Scientist: The target is an Activator of Hsp90 ATPase-like protein from Solirubrobacter: MPVVNRDVVLPCDRERAWELITEPAELEEWFGEAVEFEAAEDAPLRVRDGDQTREGVVEEVTEGERIVFRWGDSRVEWRLEDAVSGTRFLVTEHRYARDTVTWGPKLLALSAASALCLA

The starting design is a 64-residue minibinder: QSFFEVVFQELIKNIENSDENFDPEFQKEFFKIFKRLAKRMGASDEEIEYLFKQIAQLFEEKNQ

Folding the sequences together gives this model.
Amino acid sequence: MPVVNRDVVLPCDRERAWELITEPAELEEWFGEAVEFEAAEDAPLRVRDGDQTREGVVEEVTEGERIVFRWGDSRVEWRLEDAVSGTRFLVTEHRYARDTVTWGPKLLALSAASALCLA
Amino acid sequence: QSFFEVVFQELIKNIENSDENFDPEFQKEFFKIFKRLAKRMGASDEEIEYLFKQIAQLFEEKNQ
Repeated sequence: MPVVNRDVVLPCDRERAWELITEPAELEEWFGEAVEFEAAEDAPLRVRDGDQTREGVVEEVTEGERIVFRWGDSRVEWRLEDAVSGTRFLVTEHRYARDTVTWGPKLLALSAASALCLA
Repeated sequence: QSFFEVVFQELIKNIENSDENFDPEFQKEFFKIFKRLAKRMGASDEEIEYLFKQIAQLFEEKNQ
């Protein structure tokens, strides 16, 4: 079973990092063009990313630390860990289909965005 | 130090320390997202083109 692992250090504290990965307005900067998302168990999610729209559900939330969600045949875990120069954001995706999210470019762009002190 | 300088230095660090393959599909997706971010910061089309050229050079150097 294929597993994708990616991580990046965000040059911000954990509280700001949590906002970047949970607030729809923030997610629309790096994750997709139209995002419906709520960090709560059983909450539905919907993300439009280019020509693709993905729908799913949030399965687990530990505030400030971890979110697990699924969509299609994939299960995704987002984690935050303390790091020396900020907060490490780790993505693990267990995927069964070719048409999964390309996490690398998204995380690189997110790191750049977190340095801009977005309002 | 300008926000563009801070962003560029962070990109350099992340690219140099990455095991990621910066192939053309990676770069296409990255530039789509970064263009959106740069526009929200008020960057002109000319500034965006300049930044894209500088960042593309970083990807090319890493891929050597």

Where do they meet?

Colleague: Binder helices 1 and 2 lie against a largely nonpolar helical stretch of the target, from G104 to L116. Charged target residues, including R6, E29, E33 and D49, border it. All the structures and outcomes here are computed, not measured.

Scientist: Each step modifies the incumbent, the best design so far. How does K32R, in helix 2, rank against the start?

Colleague: Far above it in predicted binding, so it becomes the incumbent. Lysine forms a salt bridge with target D49, while arginine also reaches target E33. Its broad guanidinium group probably suits this acidic pair, despite target K106 nearby.

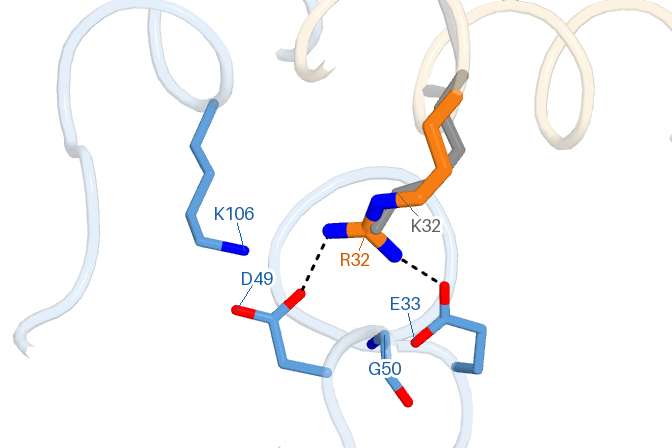
K32R near target E33, D49 and K106, with the old side chain gray, the new one orange and target residues blue. These views use one predicted model apiece and draw its polar contacts as dashes; the description keeps to bonds found in a majority of the models.

Scientist: How do F3L, R32K and F59L together alter the interaction?

Colleague: The predicted interaction is greatly diminished. Lysine 32 loses target E33 and only grazes D49. In helix 3, leucine 59 gives up the phenylalanine's contact with target L108, while in helix 1, leucine 3 keeps target L116 and adds A119. Undoing K32R plausibly hurts, but its share isn't isolated.

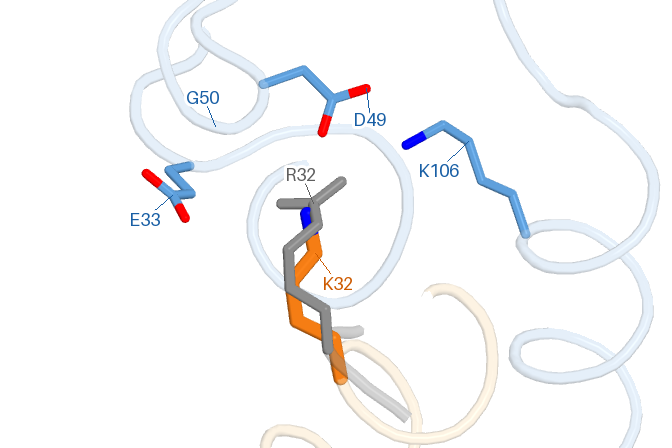
R32K beside target E33, D49 and K106.

Scientist: Does E10R, in helix 1, strengthen or weaken the grip?

Colleague: It weakens the modelled grip sharply. Glutamate lies against target P11, S111 and A115, and arginine trades S111 for A112. That small shift explains little, though the extra length or reversed charge may fit poorly.

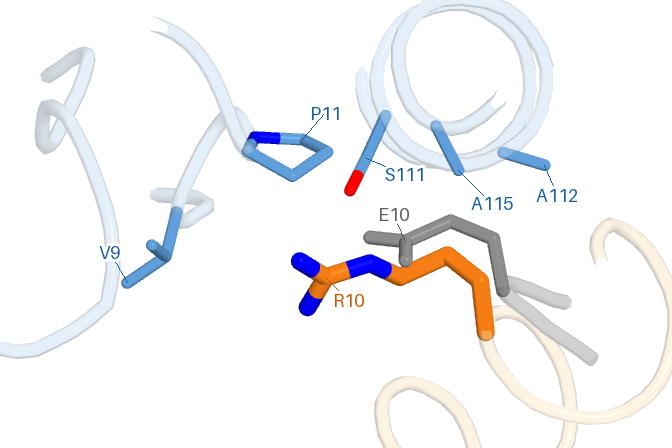
E10R among target P11, S111, A112 and A115.

Scientist: With V6L, E10Q and R40K, is the binder more or less sticky?

Colleague: Much less sticky, by prediction. In helix 1, leucine 6 keeps target L116 but loses A115, and glutamine 10 gains a hydrogen bond to target S111. In helix 2, R40 has salt bridges to target E28 and E29, whereas lysine merely rests against E29. Losing those bridges is a plausible cause, though the mutations come together.

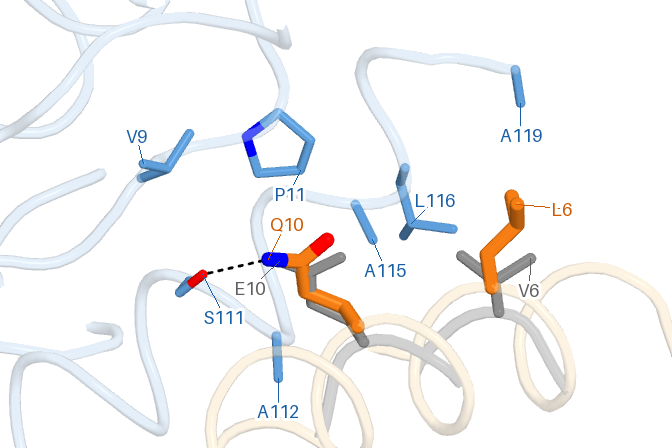
E10Q and V6L near target P11, S111, A115 and L116.

Scientist: Is V7M, in helix 1, an improvement?

Colleague: Yes, a predicted improvement, and it is carried forward. Valine touches target L116, whereas methionine settles against A112. A flexible, unbranched chain may fit better over that small alanine.

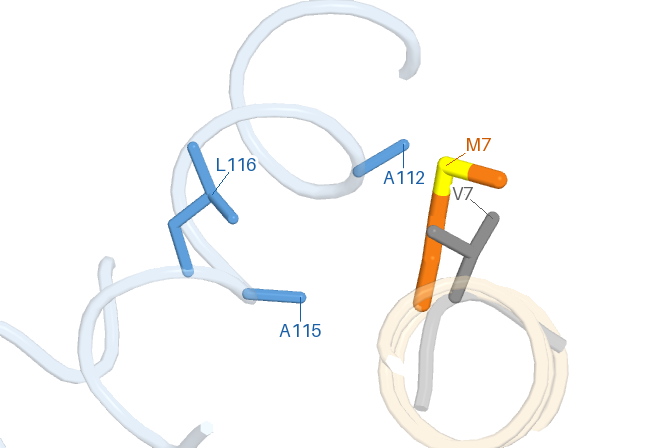
V7M with target A112, A115 and L116.

Scientist: Where does F26L, in helix 2, rank?

Colleague: Far below the incumbent in the predictions. Phenylalanine covers target G104, P105 and L108. Leucine keeps P105 and finds T102, but leaves the others. Glycine's lack of a side chain exposes a surface that a flat ring probably covers better.

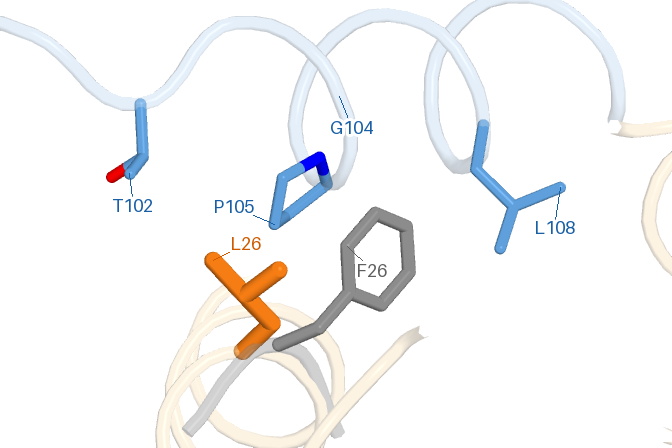
F26L against target T102, G104, P105 and L108.

Scientist: What do F3I, E10F and I15F, all in helix 1, do to the interaction?

Colleague: They are predicted to diminish it greatly. Position 3 moves from target L116 to A119, position 10 exchanges target A115 for V9, and position 15 stays on target L108. The added rings might crowd the helix, but no single mutation can be blamed.

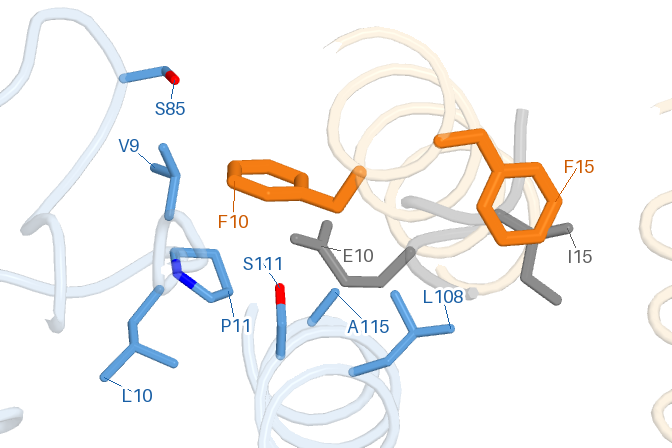
E10F and I15F near target V9, P11, L108 and A115.

Scientist: And how does the grip respond to F30Y, in helix 2?

Colleague: It is expected to be much weaker. Tyrosine retains the phenylalanine's contacts with target L108 and A109 and adds P105, while binder L11 loses target A112. I infer that the hydroxyl is hard to accommodate in such nonpolar surroundings.

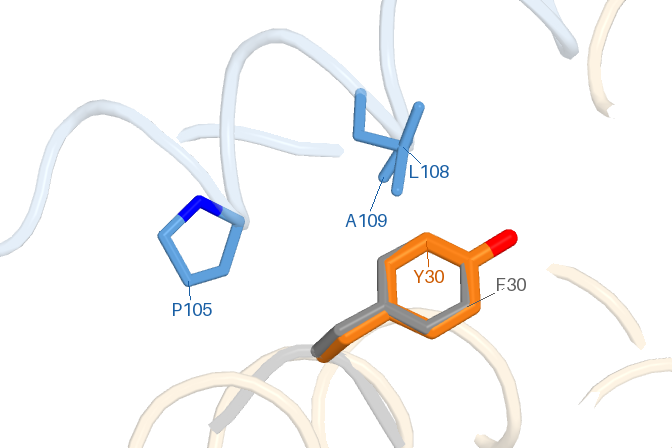
F30Y beside target P105, L108 and A109.

Scientist: Does M7I change how sticky the binder is?

Colleague: It becomes less sticky in the prediction. Isoleucine keeps target A112 and adds L116, so lost contact isn't the explanation. Like the original valine, it branches close to the backbone, which may suit this helical position less than methionine does.

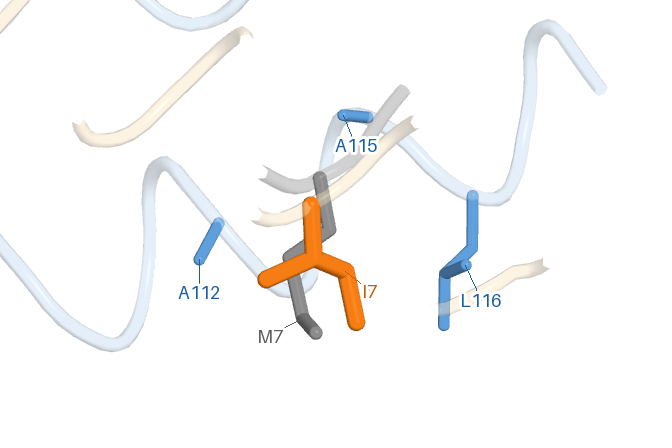
M7I near target A112, A115 and L116.

Scientist: Does F3V improve binding?

Colleague: Predicted binding is neither better nor worse, so F3 stays. Both side chains touch target L116, suggesting that a small nonpolar group suffices near this end of helix 1.

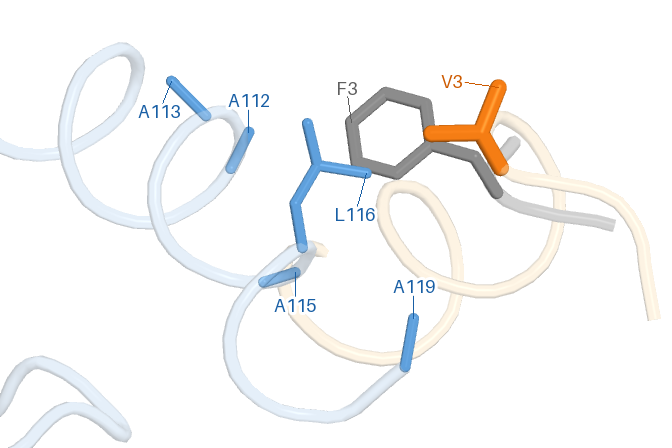
F3V with target A115, L116 and A119.

Scientist: How does the helix 2 combination E29V, I33Q and L37N rank?

Colleague: Far below the incumbent, as computed. Binder position 29 still touches target P105. Glutamine 33 keeps target W30 but loses the isoleucine's contacts with P105, K106 and A109. Asparagine 37 stays by target A113 and makes a backbone hydrogen bond with target E29, while binder R32 loses its bridge to target E33. Replacing greasy side chains with amides is probably costly, though the effects aren't separated.

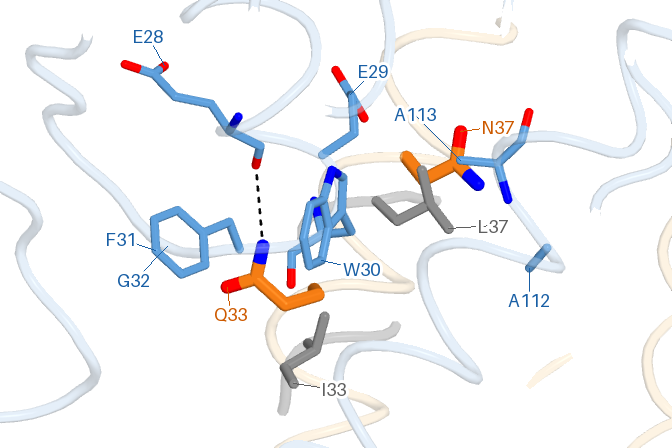
I33Q and L37N near target E29, W30 and A113.

Scientist: How does N14Q, in helix 1, alter the interaction?

Colleague: The modelled interaction is enhanced, making this the incumbent. Asparagine hydrogen-bonds to target S111. Glutamine, one carbon longer, instead bonds to the backbone of target V9 while lying against L108 and S111. Combining a polar bond with that packing may be the benefit.

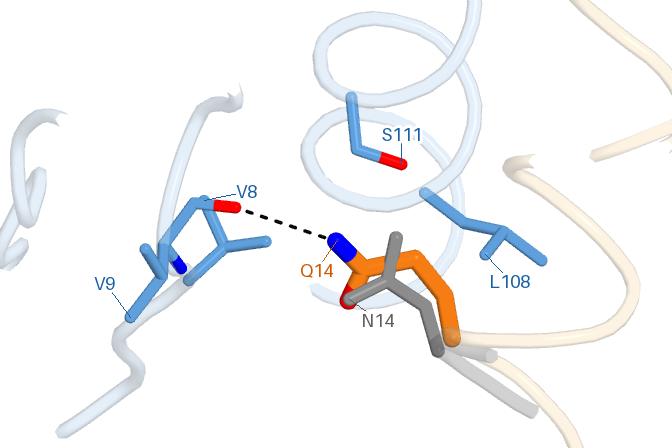
N14Q among target V9, L108 and S111.

Scientist: Does E10A tighten or loosen the grip?

Colleague: It loosens the predicted grip. Glutamate rests against target P11, A112 and A115, whereas alanine loses P11 and only skims the target helix. It seems too short to span the gap.

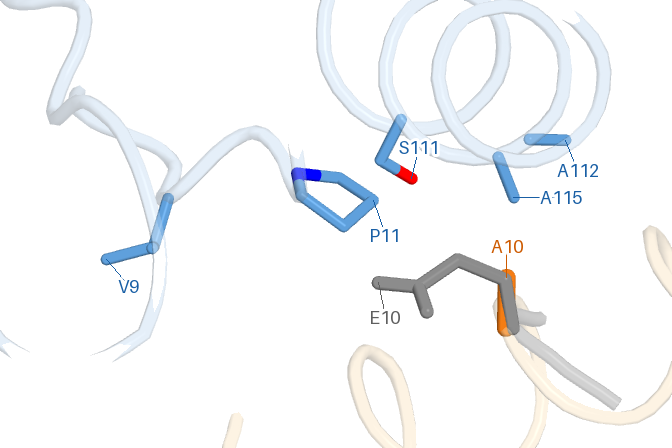
E10A near target P11, S111, A112 and A115.

Scientist: What happens to stickiness with F3Q, R36W and F59I?

Colleague: It is predicted to fall steeply. Glutamine 3 hardly reaches target L116, and isoleucine 59 loses target L108. In helix 2, R36 has a salt bridge to target E33 and a hydrogen bond to the E28 backbone. Tryptophan hydrogen-bonds to E33 but offers no charge. Binder R32 also loses E33, and I33 loses target W30 and A109. Any of these could contribute.

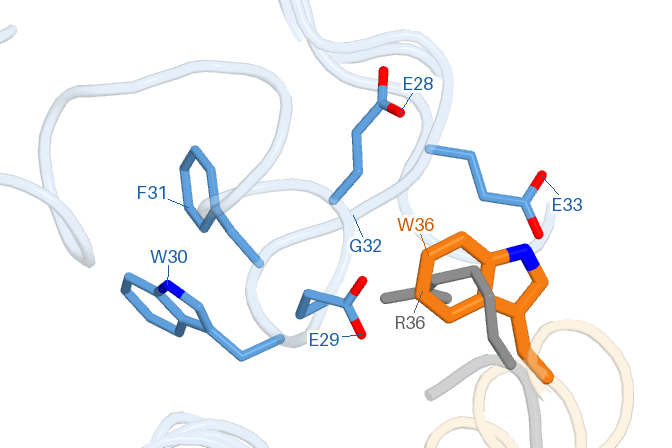
R36W beside target E28, E29 and E33.

Scientist: Is L11F, in helix 1, an improvement?

Colleague: No, a large predicted regression. Both residues touch target L108 and A112, but binder L37 now loses target A113. The ring may be too bulky, disturbing the neighbouring helix.

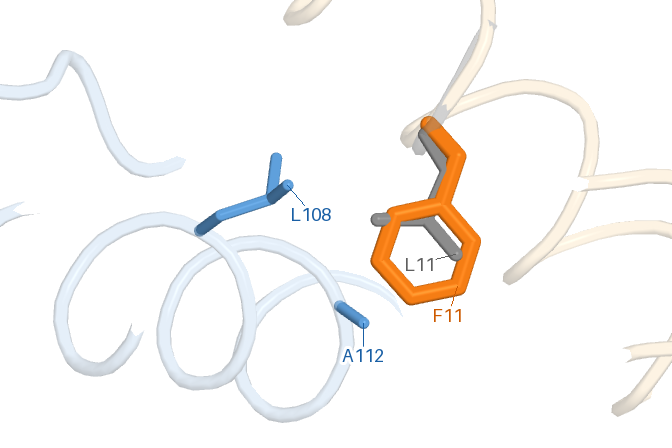
L11F against target L108 and A112.

Scientist: Where do V6L, E10Q and Q14T rank together?

Colleague: Above the incumbent in predicted binding, and all are carried forward. Leucine 6 keeps target A115 and A119, exchanging L116 for L118. Glutamine 10 hydrogen-bonds to target S111 and the V9 backbone. Threonine 14 gives up its predecessor's bond to V9 but bonds to S111 and still touches L108. The polar pair may work jointly, though no mutation earns credit alone. V6L and E10Q fare badly in the earlier step with R40K, so their company evidently matters.

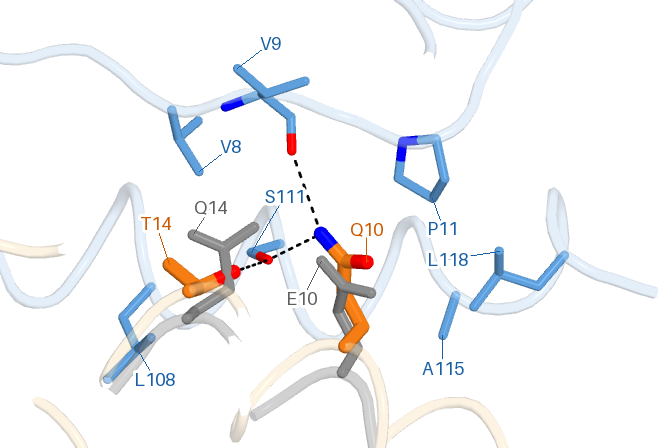
E10Q and Q14T near target V9, P11, L108 and S111.

Scientist: What does Q10F do to the interaction?

Colleague: It diminishes it, according to the prediction. The ring touches target P11, S111 and L118, but cannot make glutamine's hydrogen bonds to V9 and S111. Together with the arginine and alanine results, this suggests a preference for a medium-length polar side chain.

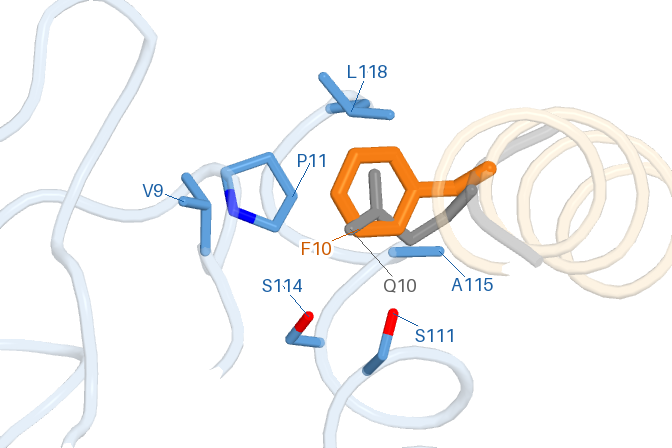
Q10F among target V9, P11, S111 and L118.

Scientist: Does L11I strengthen or weaken the grip?

Colleague: Neither: the computed grip is essentially unchanged, and L11 stays. Isoleucine keeps target A112 but loses L108. Given the phenylalanine result, size may matter more here than exact branching.

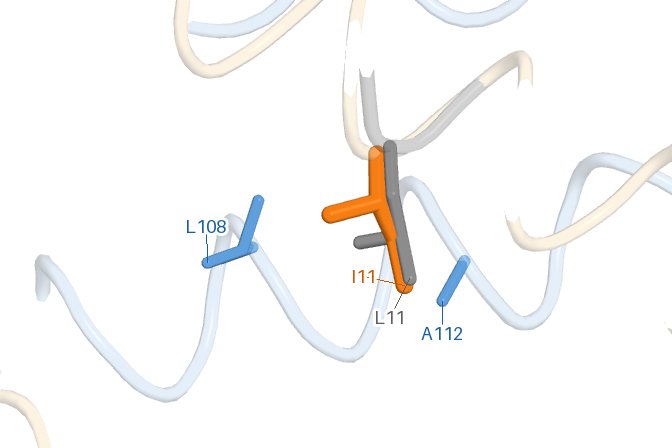
L11I with target L108 and A112.

Scientist: Which design is best overall?

Colleague: The one carrying V6L, V7M, E10Q, N14T and K32R, with a confidently modelled interface and far better predicted binding than the start: QSFFELMFQQLIKTIENSDENFDPEFQKEFFRIFKRLAKRMGASDEEIEYLFKQIAQLFEEKNQ

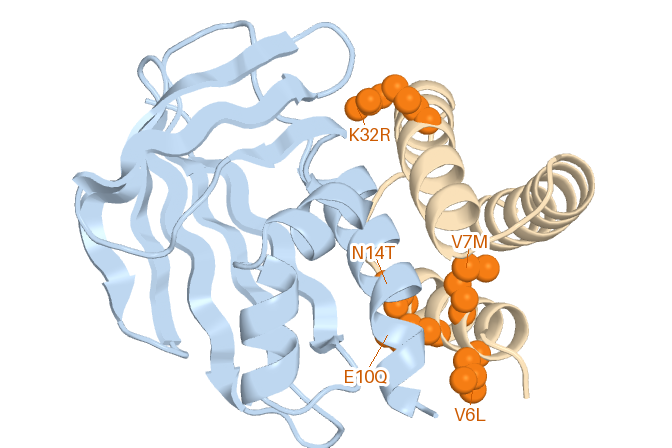
The whole final complex, with the target pale blue, the binder pale orange and side chains that differ from the start as orange spheres.

Scientist: So what does this target want from a binder?

Colleague: The predictions favor close-fitting nonpolar cover over its helix from G104 to L116. That means phenylalanine at binder positions 26 and 30, leucine or isoleucine at 11, and methionine at 7. Binder I33, L37 and F59 also contribute contacts, although they change only in combinations. Position 3 accepts valine as readily as phenylalanine.

At the edges, they favor hydrogen-bonding side chains facing target V9 and S111, such as binder Q10 with T14, and arginine at 32 facing target E33 and D49. Binder R36 and R40 also look worth keeping beside the target's glutamates, on less direct evidence.

They disfavor leucine at 26, tyrosine at 30, phenylalanine at 11, branching near the backbone at 7, and arginine, alanine or phenylalanine at 10.